Researcher: The target is Biogenesis of lysosome-related organelles complex 1 subunit KXD1, from Orbilia oligospora.

Target sequence: MSGQNEGNGGPTPGPSGAAGSNDSPLISESVSKIQGLNLLEDTKGLASEMAWIIELQEDNERLYGENYDLEKRLHDVTKELNSDTTKVTTENMAKLYVDLEQAHIIIKGMRTKYTALKTTSTGKSDKWKDAIANLKKAYAEGNPAPELPPELSRAGKQSPTEQPPPTA

Starting minibinder: DDDDDDDDDDDRRYRRYRRRRSARDSRILARMQDFMDALLELIVRLVNSSPSSGGGRPSVMRAFSRFERFWFFFEAFQRLF

Computed backbone of the complex, before any changes:
Amino acid sequence: MSGQNEGNGGPTPGPSGAAGSNDSPLISESVSKIQGLNLLEDTKGLASEMAWIIELQEDNERLYGENYDLEKRLHDVTKELNSDTTKVTTENMAKLYVDLEQAHIIIKGMRTKYTALKTTSTGKSDKWKDAIANLKKAYAEGNPAPELPPELSRAGKQSPTEQPPPTA
Amino acid sequence: DDDDDDDDDDDRRYRRYRRRRSARDSRILARMQDFMDALLELIVRLVNSSPSSGGGRPSVMRAFSRFERFWFFFEAFQRLF
Repeated sequence: MSGQNEGNGGPTPGPSGAAGSNDSPLISESVSKIQGLNLLEDTKGLASEMAWIIELQEDNERLYGENYDLEKRLHDVTKELNSDTTKVTTENMAKLYVDLEQAHIIIKGMRTKYTALKTTSTGKSDKWKDAIANLKKAYAEGNPAPELPPELSRAGKQSPTEQPPPTA
Repeated sequence: DDDDDDDDDDDRRYRRYRRRRSARDSRILARMQDFMDALLELIVRLVNSSPSSGGGRPSVMRAFSRFERFWFFFEAFQRLF
């Protein structure tokens, strides 16, 4: 019965001043953090950053392909010079070898950083998925939130102040 | 050698571009991780402050949904790396 209660405004008890709307400082702090996060604006910022990263990654792939093509052209020219019995000086061959070796080192370093970053991100992503599933289960059962793993706790860097207050 | 500096300049610019891109990607990923951790902690506080009457509070359910949306974006984002 009661289906039309939405607009009717059972006014909150106690006019304004009633502190009952925020009995716990922890609850008030949590509400402020949610509002301060401004999740809609953060989502728009993340989407813009993702679009920019996609463009940069496509540029990087194109530049990498152009670099590969340039290396192939250098190789072909060197082969023609040798075939023409004109000796390229040892200096020129050494420069090409050094440049190739430096490119190899840079590519290997980037792949190592990429692999480490991806491994860390994948591991943390799985832990986030498990954590939210556990939180949803505890909430549905009316239980307190389970302890977060250390790698997901922001207090891991600030200090474990989540310990219960000292026992007198 | 001085006459060949154009090739060296392009190579140095390409290496510098690659270093900046990698640093930017790491910063963006770190910001996303920090945001997800903060949101998760906020959800923990909301769950602990909610009464256990069934049904669930809309603000808690919205927080779950927003976290899962960001998780989905994070999954898509890390595939770009």

Modeller: Structures and outcomes here are computed, not measured, with each effect resting on a model's rating of the interface.

Researcher: What do S52Y, in the binder's loop, and E75T, in its second helix, do together?

Modeller: The starting binder has no reliable placement, so neither old residue has known partners. The pair is predicted to be neutral. Placement stays uncertain, and the parent sequence stands.

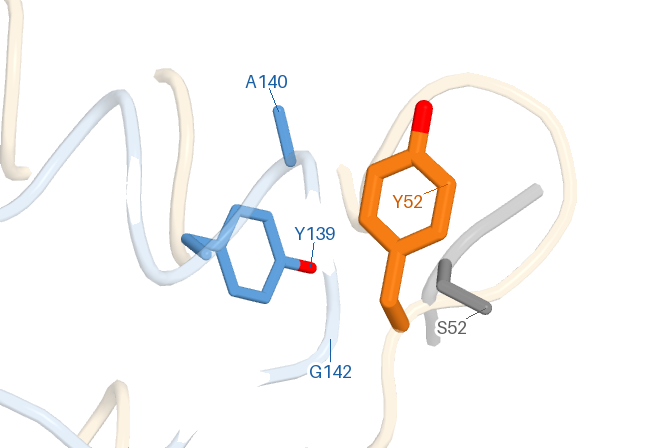
S52Y near target Y139, A140 and G142, with the old side chain gray, the new one orange and target residues blue. Here and below, any dashes link polar atoms that lie close in one sampled model; some don't hold up in repeat predictions, and the text doesn't count them.

Researcher: And P58A, in the second helix?

Modeller: P58 also has no assignable contacts. The mutant scores level with the parent sequence and is dropped. Alanine generally suits helices better, but the binding mode remains unresolved.

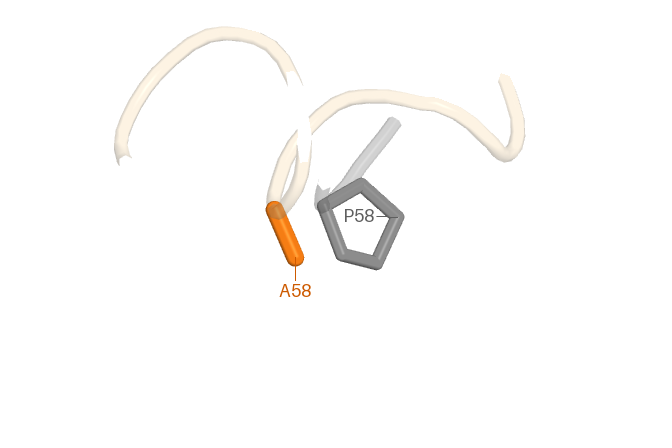
P58A, with no target residue close enough to draw.

Researcher: What about Q78V, further along that helix?

Modeller: Q78's partners are likewise unknown. This replacement is predicted to boost binding greatly, and it enters the parent sequence. The binder now has a defined position, with V78 against target K118 and S121. A compact nonpolar group probably suits the lysine's hydrocarbon stem better than a flexible amide does.

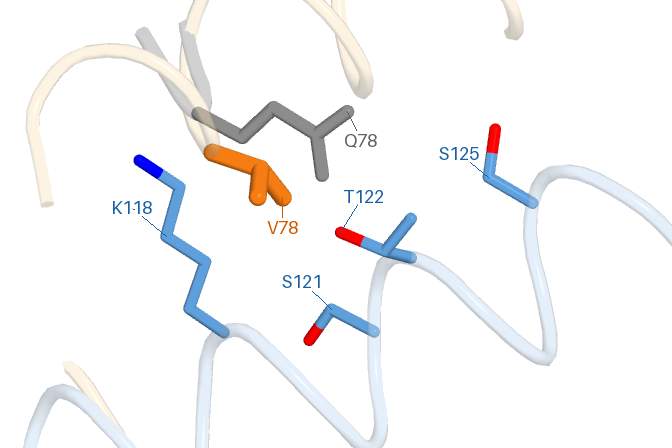
Q78V beside target K118, S121, T122 and S125.

Researcher: How does R18L fare with W71L?

Modeller: R18, in the first helix, lies against target I106 and M110. W71, in the second, hydrogen-bonds to target S125 and rests on W128 and K129. The mutant scores above the parent sequence, so both replacements stay. L18 keeps M110, while L71 keeps its partners without hydrogen bonding. Binder E75 gains a salt bridge to target K129 and leaves like-charged D126. Removing charge from a greasy patch may help, as may the new bridge, but neither replacement can be credited alone.

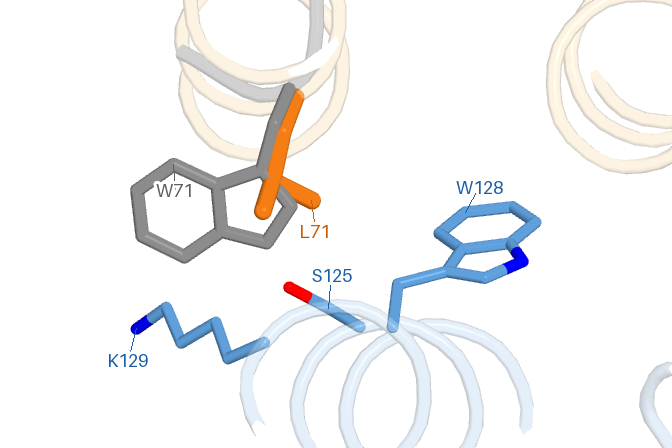
W71L against target S125, W128 and K129.

Researcher: What happens with R19N and F81Q?

Modeller: R19, in the first helix, grazes target I106, and the terminal F81 nestles against target Y114, L117 and K118. Together they are predicted to diminish binding sharply and are discarded. N19 has no lasting contact, and Q81 only skims Y114 and K118. Losing the ring's nonpolar cover is the likelier cause, though R19N may contribute.

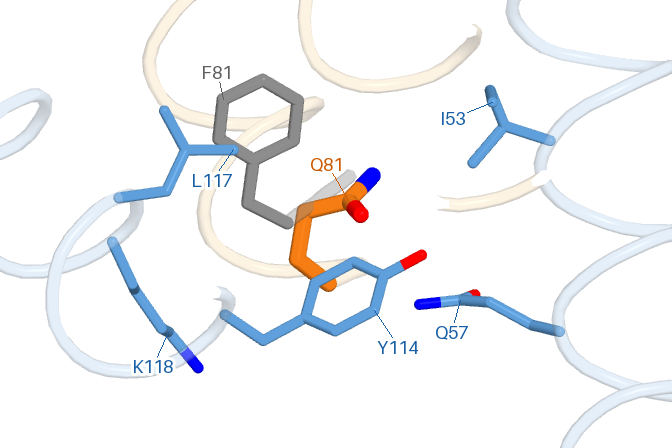
F81Q with target I53, Q57, Y114, L117 and K118.

Researcher: Suppose S52R is paired with E75D?

Modeller: Loop residue S52 touches target Y139, while E75 hydrogen-bonds to target S125 and pairs with K129. The predicted effect is neutral, leaving the parent sequence as it is. R52 merely brushes target G142. D75 preserves both polar interactions, so a shorter acid seems adequate.

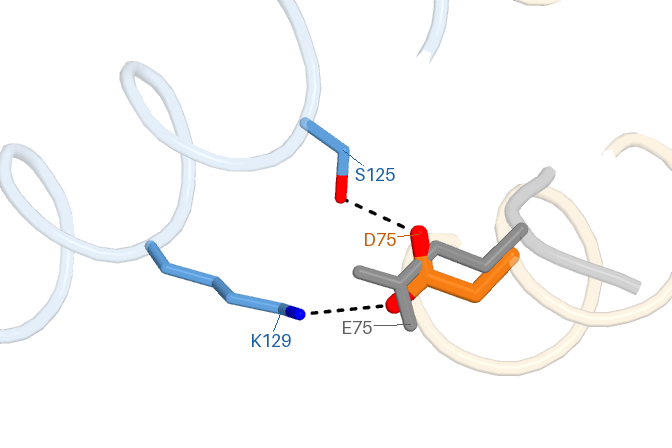
E75D beside target S125 and K129.

Researcher: What of Y14F with D25F, both in the first helix?

Modeller: Y14 touches target L63, and D25 sits against target Y114, hydrogen-bonding to it. The combination is predicted to be deleterious and is not kept. F14 still meets L63. F25 contacts Y114 and L117 without the hydrogen bond, and binder F81 loses L117. The new ring may trade a useful polar interaction for competition with F81.

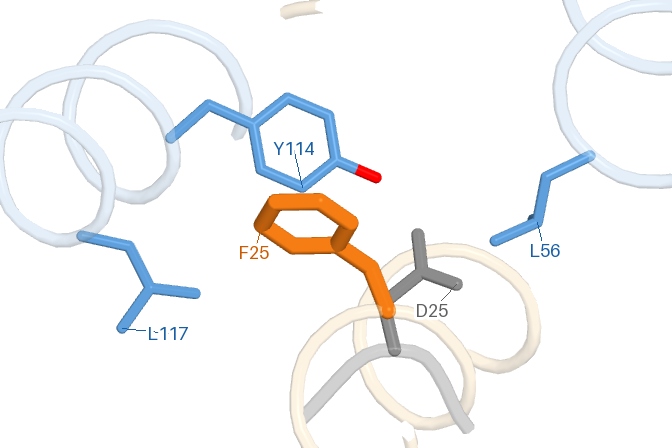
D25F with target L56, Y114 and L117.

Researcher: And Y17T with E75R?

Modeller: Y17, in the first helix, has no persistent partner, while E75 engages target S125 and K129. The mutant scores about the same as the parent sequence, which stays. T17 remains unengaged. R75 keeps the S125 hydrogen bond and bridges to target D126, though it lies near positive K129. With both charges nearby, this site apparently accepts either sign.

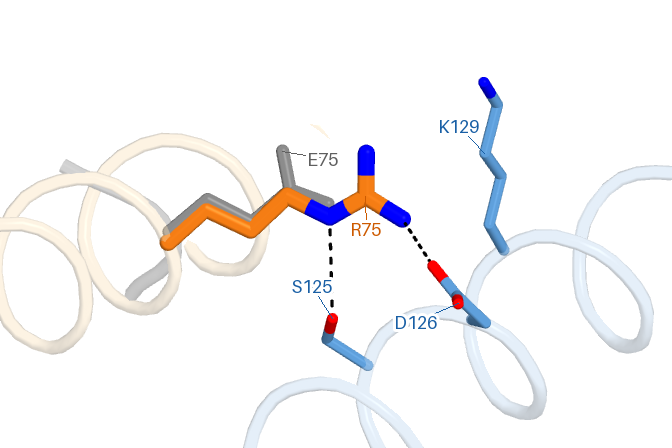
E75R among target S125, D126 and K129.

Researcher: Does M36L change anything?

Modeller: M36, in the first helix, leans on target W128. The replacement is predicted to be neutral and is left out. Leucine meets the same ring, presumably supplying similar nonpolar surface.

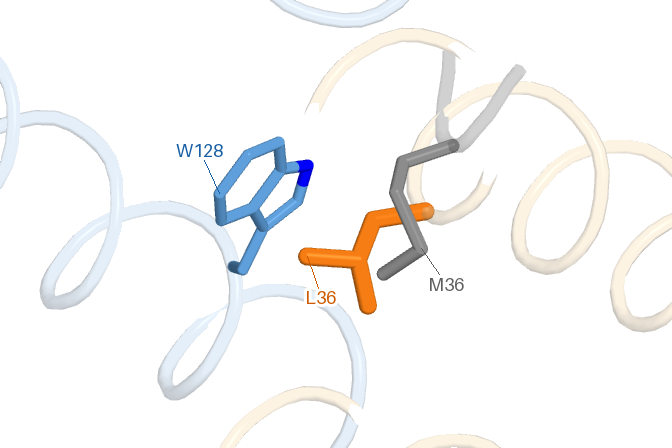
M36L beside target W128.

Researcher: How about L29F, in the same helix?

Modeller: L29 rests against target L117. This mutant scores below the parent sequence and is set aside. F29 reaches both L117 and S121 on the target, but binder F81 loses L117. The added bulk may crowd out an existing contact.

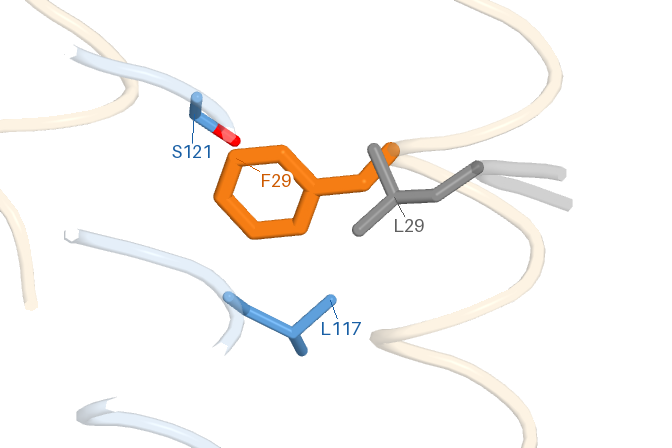
L29F against target L117 and S121.

Researcher: What comes of Y14S with S50M?

Modeller: Y14 contacts target L63, and loop residue S50 only grazes target Y139. Predicted binding is essentially unchanged, so neither is adopted. S14 loses its contact, while M50 finds target I27 and binder M61 picks up Y139. Either these changes offset one another or the contacts matter little.

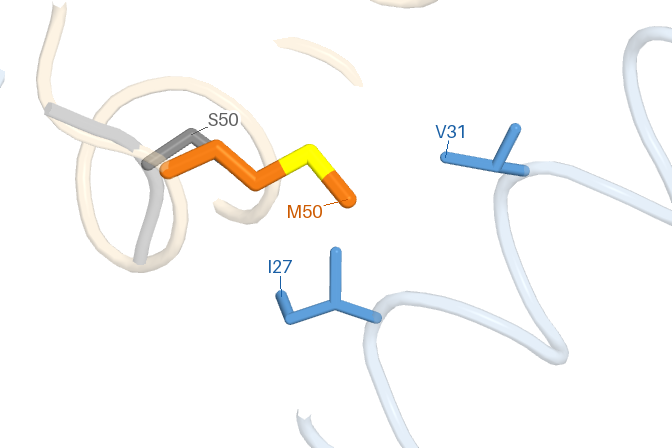
S50M near target I27 and V31.

Researcher: And D11V with S22F, in the first helix?

Modeller: D11 has no stable partner, and S22 hydrogen-bonds to target K113. The pair is predicted to be beneficial, and both join the parent sequence. The binder shifts, with V11 touching target D99 and F22 lying across M110, K113, Y114 and L117. Binder D8 also leaves like-charged D99. The ring plausibly covers nonpolar surface that serine cannot, although the two replacements are not separated.

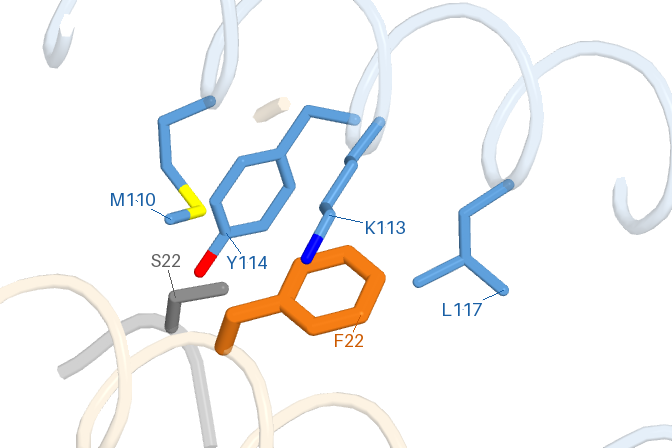
S22F against target M110, K113, Y114 and L117.

Researcher: What do R21Y and F81E do?

Modeller: R21, in the first helix, skims target Y114, while F81 covers Y114, L117 and K118. The mutant scores far below the parent sequence and is rejected. The binder moves, Y21 meets target L56, and E81 retains only Y114. As with glutamine, a polar residue at 81 accompanies a large loss, suggesting the ring matters, though each comes with another replacement.

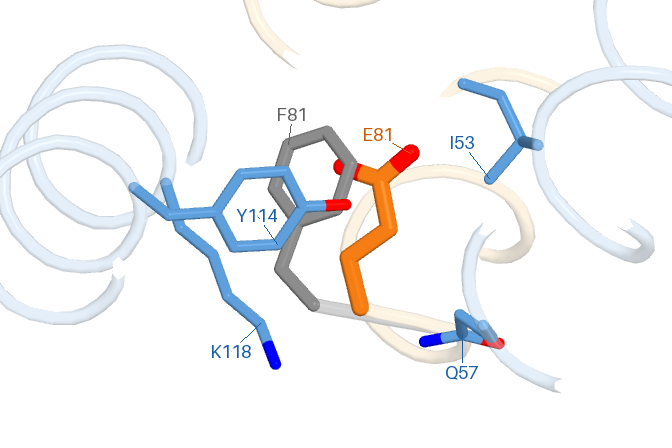
F81E with target I53, Q57, Y114 and K118.

Researcher: What about A23R with A38R?

Modeller: Neither first-helix alanine touches the target consistently. These replacements are predicted to be neutral and are not retained. R23 stays free and R38 just brushes target D42, so both probably lie outside the main interface.

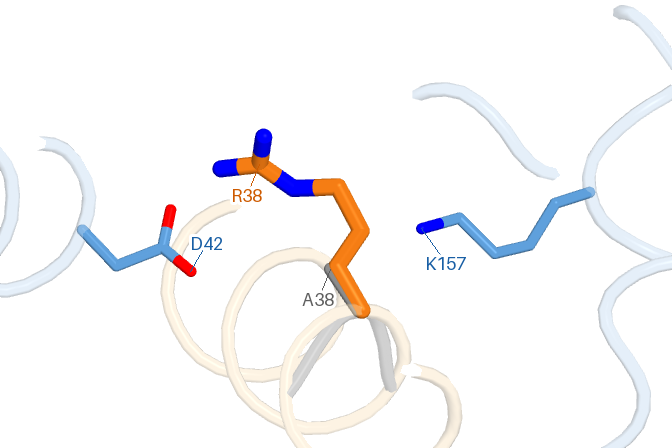
A38R near target D42 and K157.

Researcher: And Y14F alone?

Modeller: Y14 now lies against target I107. The mutant scores on a par with the parent sequence, which is unchanged. F14 touches target I106 and I107, so the hydroxyl seems dispensable. That points to D25F as the earlier pair's problem, although the binder has shifted since.

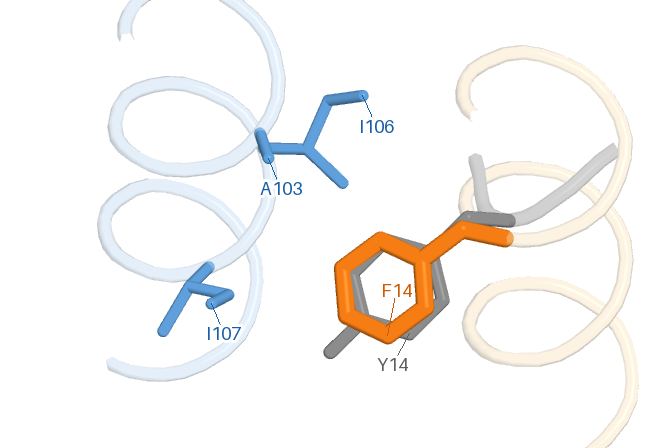
Y14F beside target A103, I106 and I107.

Researcher: Which design comes out best overall?

Modeller: The one carrying D11V, R18L, S22F, W71L and Q78V. It scores far above the start, with a confidently predicted interface.

Final sequence: DDDDDDDDDDVRRYRRYLRRRFARDSRILARMQDFMDALLELIVRLVNSSPSSGGGRPSVMRAFSRFERFLFFFEAFVRLF

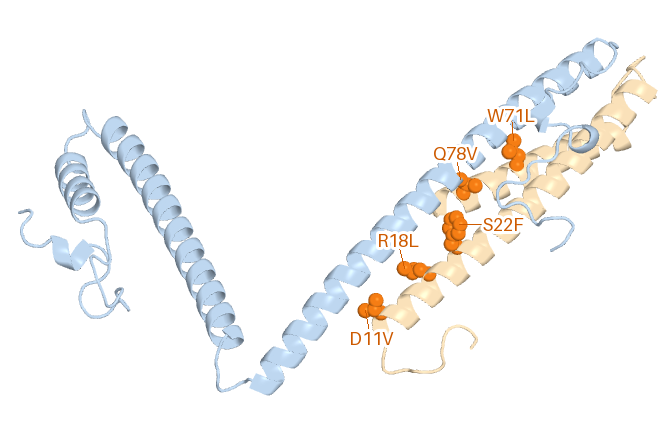
The final complex, with the target pale blue, the binder pale orange and side chains that differ from the start as orange spheres.

Researcher: What does this target want from a binder?

Modeller: The predictions favor nonpolar side chains along the target's helical surface. Binder L18, F22, L29 and F81 cover the stretch from M110 to K118, with a compact valine at 78, the clearest single gain, against K118 and S121. Binder M36, F67, L71 and F74 surround target W128. Further along, binder L40, V44, V47 and F64 meet the patch around target L135 and Y139, though these positions go unvaried.

Polar partners complete the modelled interface: binder D25 hydrogen-bonds to target Y114, and binder D34, D37 and E68 pair with target R154, K124 and K136 respectively. Position 75 accepts either charge while bonding to target S125.

The predictions argue against phenylalanine at 29, probably also at 25, and against polar residues at 81. Every lower-scoring mutant loses the contact between binder position 81 and target L117, so they favor keeping a ring there and leaving it room.